# Nanobody edits against a YlxR domain-containing protein

The target was a YlxR domain-containing protein, and the binder was a 112-residue nanobody, numbered sequentially along its chain.

Target: MRTCVGCRAKAAKTELLRVVAVEGAVVPDLRGRSPGRGAHLHVDPGCLALAEKRRAFPRALRVDGPLETTAVRALLESS

Starting nanobody: EVQLVESGGGLVQAGGSLRLSCVASGITGILLRMAWYRQPPGNERDWVATILLGLTEYADSVKGRFTVSRDNAKNTLYLQMNSLEPEDTATYYCWDSSRDIWGQGTLVTVSS

Predicted structure:
Amino acid sequence: MRTCVGCRAKAAKTELLRVVAVEGAVVPDLRGRSPGRGAHLHVDPGCLALAEKRRAFPRALRVDGPLETTAVRALLESS
Amino acid sequence: EVQLVESGGGLVQAGGSLRLSCVASGITGILLRMAWYRQPPGNERDWVATILLGLTEYADSVKGRFTVSRDNAKNTLYLQMNSLEPEDTATYYCWDSSRDIWGQGTLVTVSS
Repeated sequence: MRTCVGCRAKAAKTELLRVVAVEGAVVPDLRGRSPGRGAHLHVDPGCLALAEKRRAFPRALRVDGPLETTAVRALLESS
Repeated sequence: EVQLVESGGGLVQAGGSLRLSCVASGITGILLRMAWYRQPPGNERDWVATILLGLTEYADSVKGRFTVSRDNAKNTLYLQMNSLEPEDTATYYCWDSSRDIWGQGTLVTVSS
């Protein structure tokens, strides 16, 4: 089980998108093998919006400063 | 029980094309991250391509020749293989990485 960084509900790992911080951005963990700390998010634009509003990604990914979420937003909107 | 079944393999001449299918059954939830691997005769399994929702990535050896896609309504993953070379000869497997489930494989033989 993992916790969605947006809505804070627990869900099976198979239902959540893993994301990581790369060069000031939150990016999808394409192969599931990206090194470092990850965060988990429902495949749902609403959960992304909650995580953005709460500025949850820098805390969850343990990085300083703001993170761009454009790549994740594009992926969720195209899926 | 989730099962993956590949099909579409066969014998094809170099320069030819082939489309593989991987049908998933028994799915509860979503097919998030899926991949194709291949095992050449007498060798280890090699990564070919991954699809995460609509985002794709390919091994260098197949970029520009292979295209992975999915049809969510049919729970089916596809691998379109163009400009096939003898070095592409292998058993091709699909993999659901989130569930760690493999299909049985489908053999592709590329003759010169």

The target's site combined a helical stretch from Lys13 to Glu15, hydrophobic residues (Leu16, Leu17, Pro28, Val43 and Leu75), and a loop from Asp29 to Gly32. All structures and binding outcomes here were computer predictions, not measurements. Each design was compared with the template, meaning the best design up to that point.

## Isoleucine 30 to arginine, serine 97 to glycine, serine 98 to glutamine

Changing isoleucine 30 to arginine in CDR1, with serine 97 to glycine and serine 98 to glutamine in CDR3, increased predicted affinity. Ser98 had only rested against the target's Thr14, whereas the longer Gln98 also hydrogen-bonded to the backbone of Lys13 and Leu16. Arg30 grazed the target's Thr14, Glu15 and Val43, where Ile30 had packed against Val43. Position 97 made no lasting contact either way.

The binder's Arg99 also gained a salt bridge to the target's Glu15. No single edit could be credited, and all three entered the template.

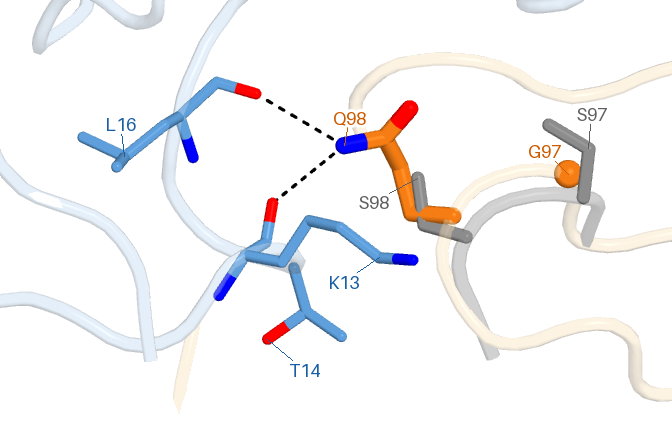
Serine 98 to glutamine and serine 97 to glycine near the target's Lys13, Thr14 and Leu16, with old side chains gray, new ones orange and target residues blue. Throughout, dashed lines are the polar contacts of just the one model drawn; only those that persist from model to model count as bonds in the text.

## Leucine 32 to tyrosine

With leucine 32 to tyrosine in CDR1, the nanobody was predicted to bind much more weakly, and no reliable pose emerged. Leu32 had lain against the target's Glu15 and Val43, in a space that may have been too tight for an aromatic ring.

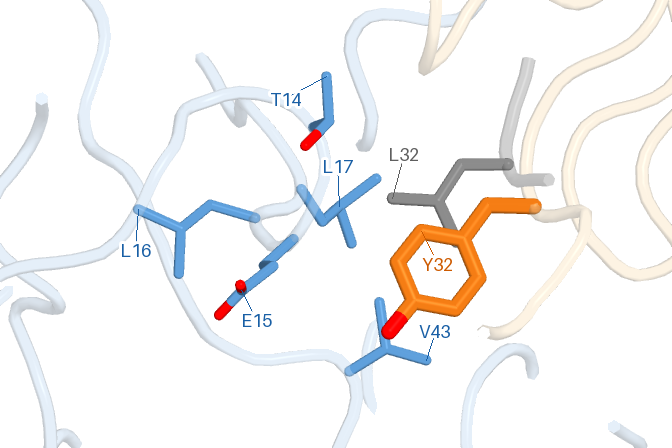
Leucine 32 to tyrosine beside the target's Glu15, Leu16 and Val43.

## Arginine 33 to serine, leucine 52 to tyrosine, leucine 55 to methionine

The calculation strongly disfavored arginine 33 to serine in CDR1 combined with leucine 52 to tyrosine and leucine 55 to methionine in CDR2. Arg33 had hydrogen-bonded to the backbone of the target's Arg31, and both leucines had touched its Leu30. The variant could not be placed confidently, and the loss could not be assigned to one edit.

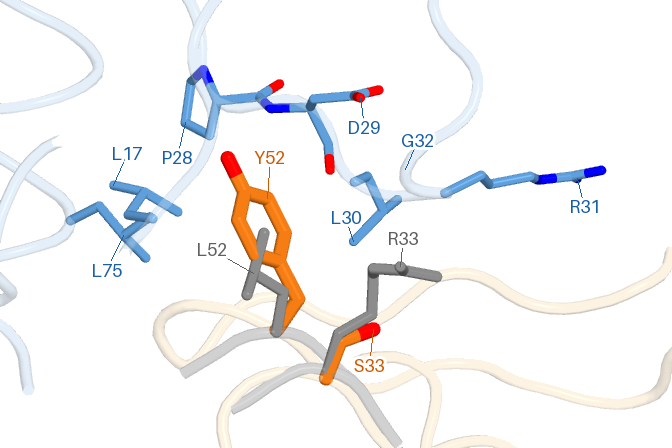
Leucine 52 to tyrosine and arginine 33 to serine, overlaid on the template's pose near the target's Leu17, Leu30 and Arg31.

## Leucine 55 to glycine

Predicted affinity fell sharply with leucine 55 to glycine in CDR2. Removing the side chain that covered the target's Leu30 probably cost hydrophobic burial and may have loosened the loop, although the pose was too uncertain to tell.

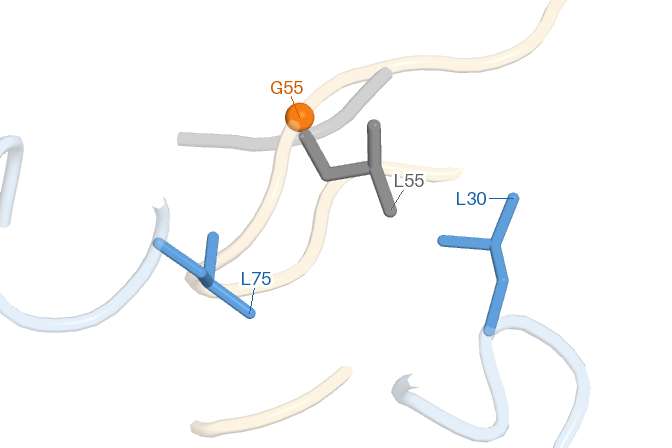
Leucine 55 to glycine, overlaid on the template's pose near the target's Leu30 and Leu75.

## Glutamate 57 to aspartate

Glutamate 57 to aspartate in CDR2 was predicted to bind more tightly. Glu57 had touched the target's Leu30 and formed a salt bridge with its Arg31, while the shorter Asp57 kept only the Leu30 contact. The contacts did not explain the gain, but the bridge appeared dispensable. Asp57 was carried forward.

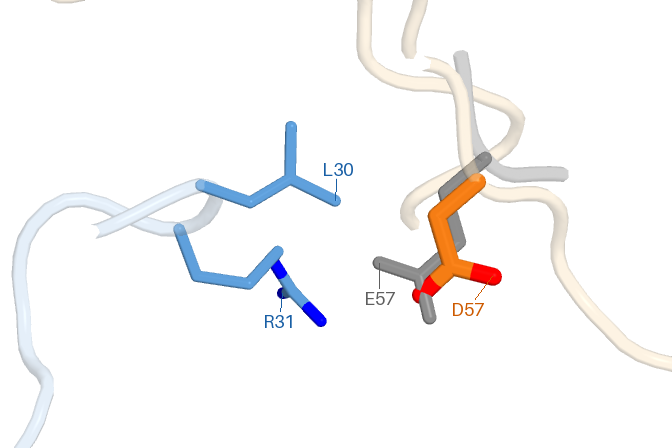
Glutamate 57 to aspartate beside the target's Leu30 and Arg31.

## Glycine 54 to isoleucine

Glycine 54 to isoleucine in CDR2 left predicted affinity about the same. Gly54 had brushed the target's Leu75, and Ile54 leaned on Ser78 instead. A small polar partner probably offered the hydrophobic side chain little, and the template kept glycine.

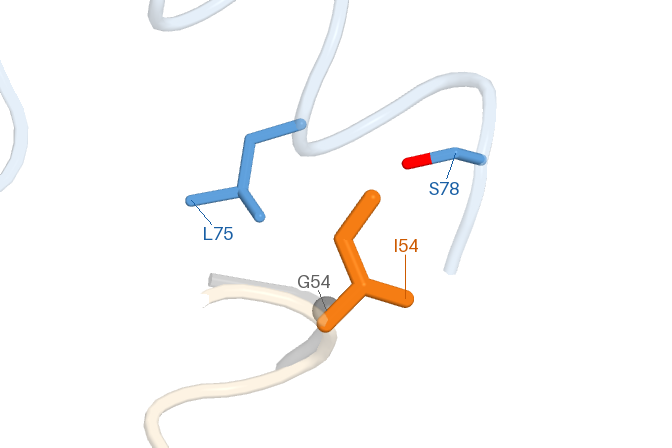
Glycine 54 to isoleucine near the target's Leu75 and Ser78.

## Methionine 34 to leucine

The calculation favored methionine 34 to leucine in CDR1. Neither residue touched the target consistently, and neighboring Arg33 lost its contact with the target's Gly32. The benefit may have come from packing within the nanobody, which the interface contacts could not show. Leu34 joined the template.

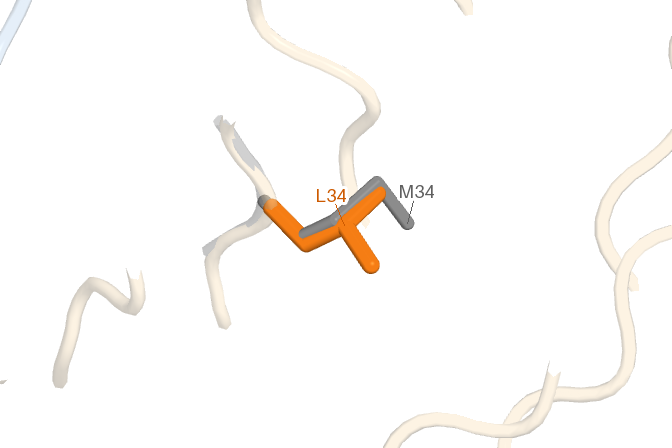
Methionine 34 to leucine, with no target residue close enough to be drawn.

## Arginine 99 to glycine

Arginine 99 to glycine in CDR3 greatly decreased predicted affinity. Arg99 had packed against the target's Thr14 and paired with its negatively charged Glu15, and glycine did neither. The binder's Arg30 also lost its hold on the target's Glu15 and Val43, so the damage seemed to extend beyond one salt bridge.

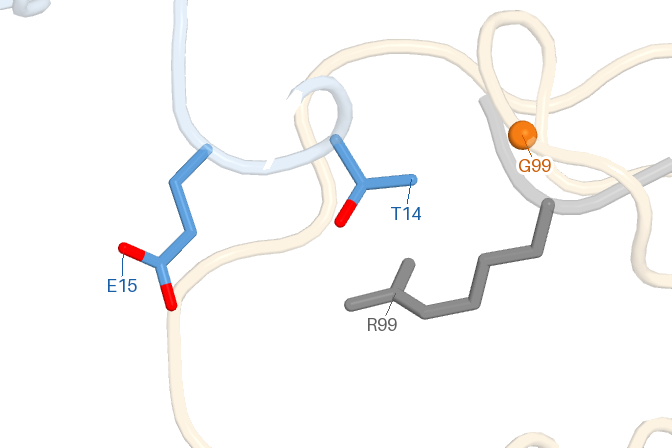
Arginine 99 to glycine near the target's Thr14 and Glu15.

## Arginine 33 to aspartate

The design with arginine 33 to aspartate in CDR1 was predicted to bind far more weakly and had no dependable pose. Arg33 had lain along the target's Arg31 and hydrogen-bonded to its backbone. Aspartate is short and cannot donate such a bond, which probably mattered more than any attraction to Arg31's positive charge.

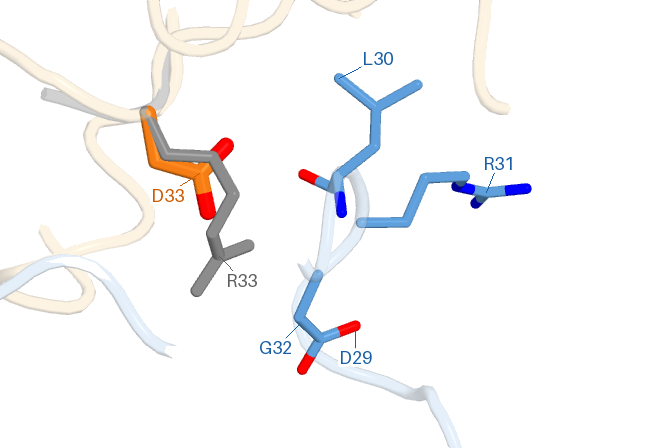
Arginine 33 to aspartate, overlaid on the template's pose beside the target's Asp29, Leu30, Arg31 and Gly32.

## Arginine 30 to lysine, leucine 53 to tryptophan, glycine 54 to leucine

Arginine 30 to lysine in CDR1, together with leucine 53 to tryptophan and glycine 54 to leucine in CDR2, was heavily disfavored by the calculation. Arg30 had touched the target's Glu15 and Val43, Leu53 had met Val43 and Leu75, and Gly54 had skimmed Leu75 and Ser79. Added bulk may have crowded this patch, but with three edits and no trustworthy pose the cause stayed open.

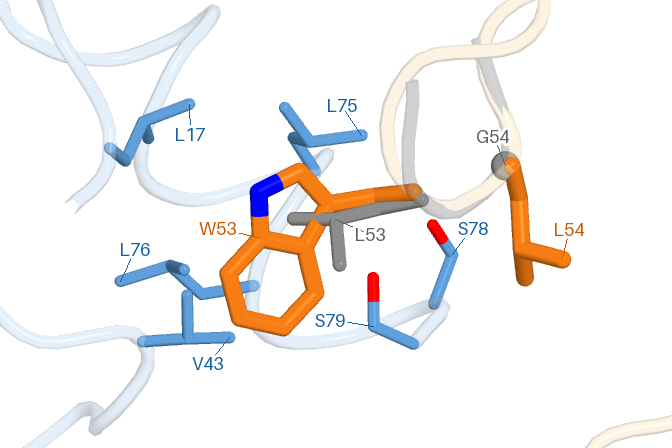
Leucine 53 to tryptophan and glycine 54 to leucine, overlaid on the template's pose near the target's Val43, Leu75 and Ser79.

## Leucine 55 to arginine

A large drop in predicted affinity followed leucine 55 to arginine in CDR2. Leu55 had packed against the target's Pro28 and Leu30, but arginine retained only Leu30. Its charged tip found no partner and was probably a poor match for this nonpolar surface.

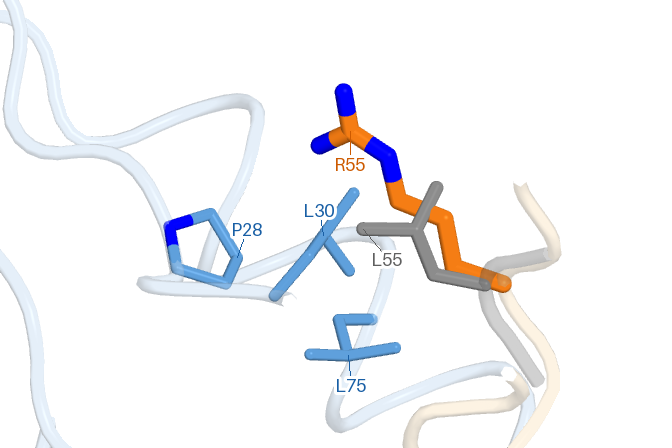
Leucine 55 to arginine near the target's Pro28, Leu30 and Leu75.

## Leucine 52 to aspartate, leucine 55 to valine, arginine 99 to lysine

Predicted binding was much weaker with leucine 52 to aspartate and leucine 55 to valine in CDR2, plus arginine 99 to lysine in CDR3. The leucines had covered the target's Leu17, Pro28 and Leu30, while Arg99 had paired with its Glu15. Putting a carboxylate among hydrophobic residues was a plausible cause, but the edits were not separated and the pose was unresolved.

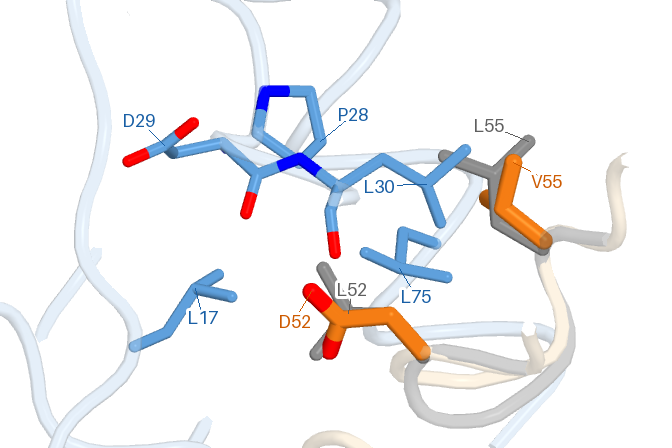
Leucine 52 to aspartate and leucine 55 to valine, overlaid on the template's pose near the target's Leu17, Pro28 and Leu30.

## Arginine 33 to histidine

Arginine 33 to histidine in CDR1 lowered predicted affinity steeply. Histidine packed against the target's Leu30 and hydrogen-bonded to its backbone, replacing arginine's interactions with Arg31. Elsewhere in CDR1, Arg30 lost the target's Glu15 and Val43, and Leu32 lost Leu16. As with aspartate, the shorter side chain seemed unable to supply arginine's reach.

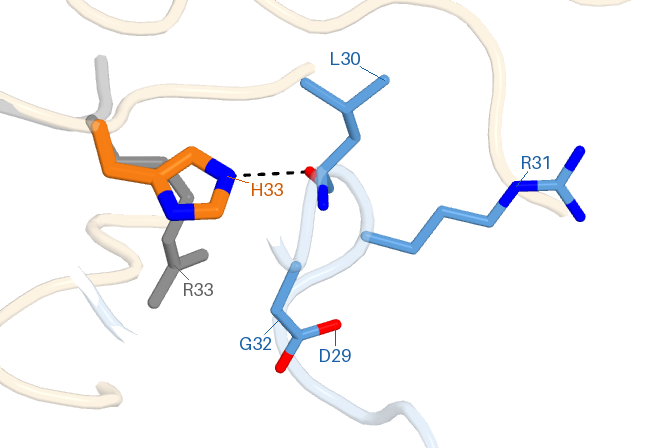
Arginine 33 to histidine beside the target's Asp29, Leu30, Arg31 and Gly32.

## Leucine 55 to isoleucine

The nanobody was predicted to bind more weakly after leucine 55 to isoleucine in CDR2. Isoleucine kept the target's Pro28 and Leu30 and even reached Leu75, so lost contacts did not explain the result. Its branch near the backbone may have suited the loop less well. The penalty was smaller than for glycine or arginine, consistent with a preference for a hydrophobic side chain.

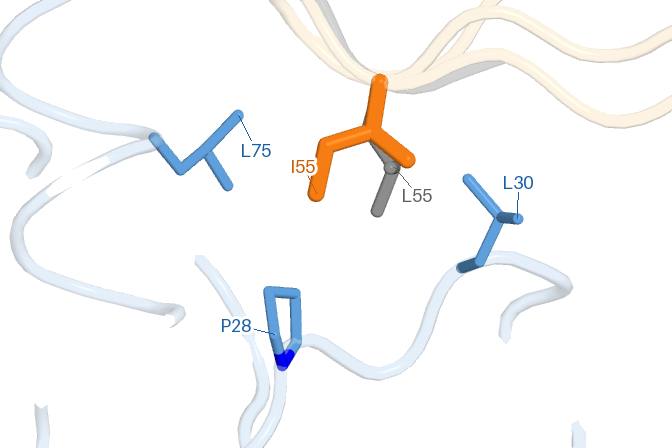
Leucine 55 to isoleucine near the target's Pro28, Leu30 and Leu75.

## Leucine 52 to valine

Leucine 52 to valine in CDR2 was strongly disfavored by the calculation. Leucine had spanned the target's Leu17 and Leu30, whereas valine, one carbon smaller, reached only Leu30. The binder's Thr50 also lost the target's Leu30, and CDR3 lost the Gln98 contact with Thr14 and the Arg99 salt bridge. Leucine's length may therefore have helped seat the whole nanobody.

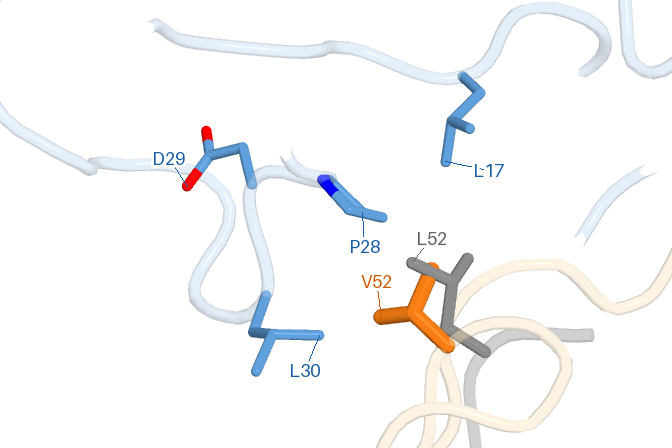
Leucine 52 to valine near the target's Leu17, Pro28 and Leu30.

## Glycine 54 to serine, glycine 97 to serine, glutamine 98 to serine

Predicted affinity was essentially unchanged by glycine 54 to serine in CDR2, with glycine 97 to serine and glutamine 98 to serine in CDR3. Ser54 gained a hydrogen bond to the target's Ser78, and position 97 stayed out of contact. Ser98 kept the target's Thr14 but lacked glutamine's backbone bonds, and the Arg99 salt bridge disappeared. Gains may have offset losses, or those polar contacts may have contributed little. The template was retained.

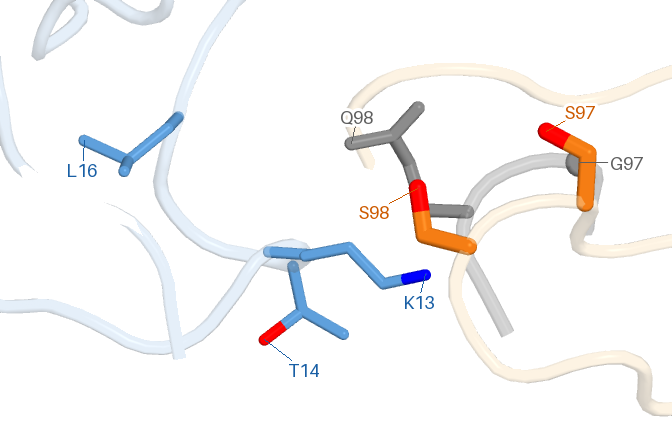
Glutamine 98 to serine and glycine 97 to serine near the target's Lys13, Thr14 and Leu16.

## The best design and what the target wanted

The best design was the template completed by methionine 34 to leucine, which also carried Arg30, Asp57, Gly97 and Gln98. It was predicted to bind far more tightly than the starting nanobody, with moderate confidence in the modelled interface.

Final nanobody: EVQLVESGGGLVQAGGSLRLSCVASGITGRLLRLAWYRQPPGNERDWVATILLGLTDYADSVKGRFTVSRDNAKNTLYLQMNSLEPEDTATYYCWDGQRDIWGQGTLVTVSS

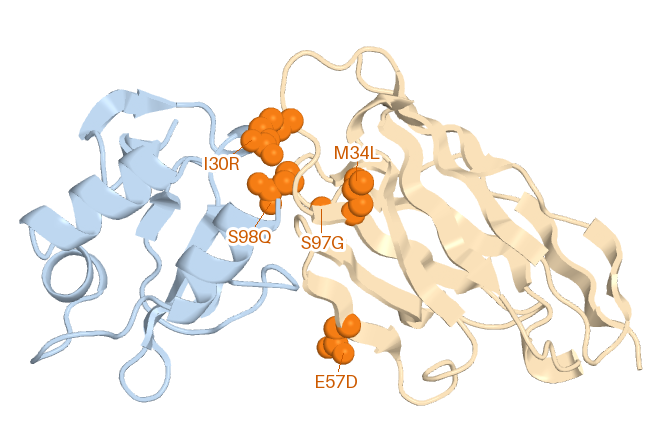
The whole final complex, with the target pale blue, the binder pale orange and side chains that differ from the start shown as orange spheres.

The predictions favored leucines on the target's hydrophobic surface: the binder's Leu52 against Leu17 and Leu30, Leu55 against Pro28 and Leu30, and Leu32 against Leu16 and Val43. The binder's Leu53 covered Val43 and Leu75, though it was never edited alone. Around this core, the calculation favored arginine at 33 to reach the target's loop backbone, and arginine at 99 beside its Thr14 and Glu15.

Aspartate was preferred over glutamate at binder position 57, and leucine over methionine at 34, for reasons the contacts left open. Arg30, Gly97 and Gln98 were favored only as a group, and position 54 showed some tolerance. The edits to avoid, by these predictions, were shortening either anchoring arginine, placing tyrosine at 32, trimming Leu52, or replacing Leu55, even with isoleucine.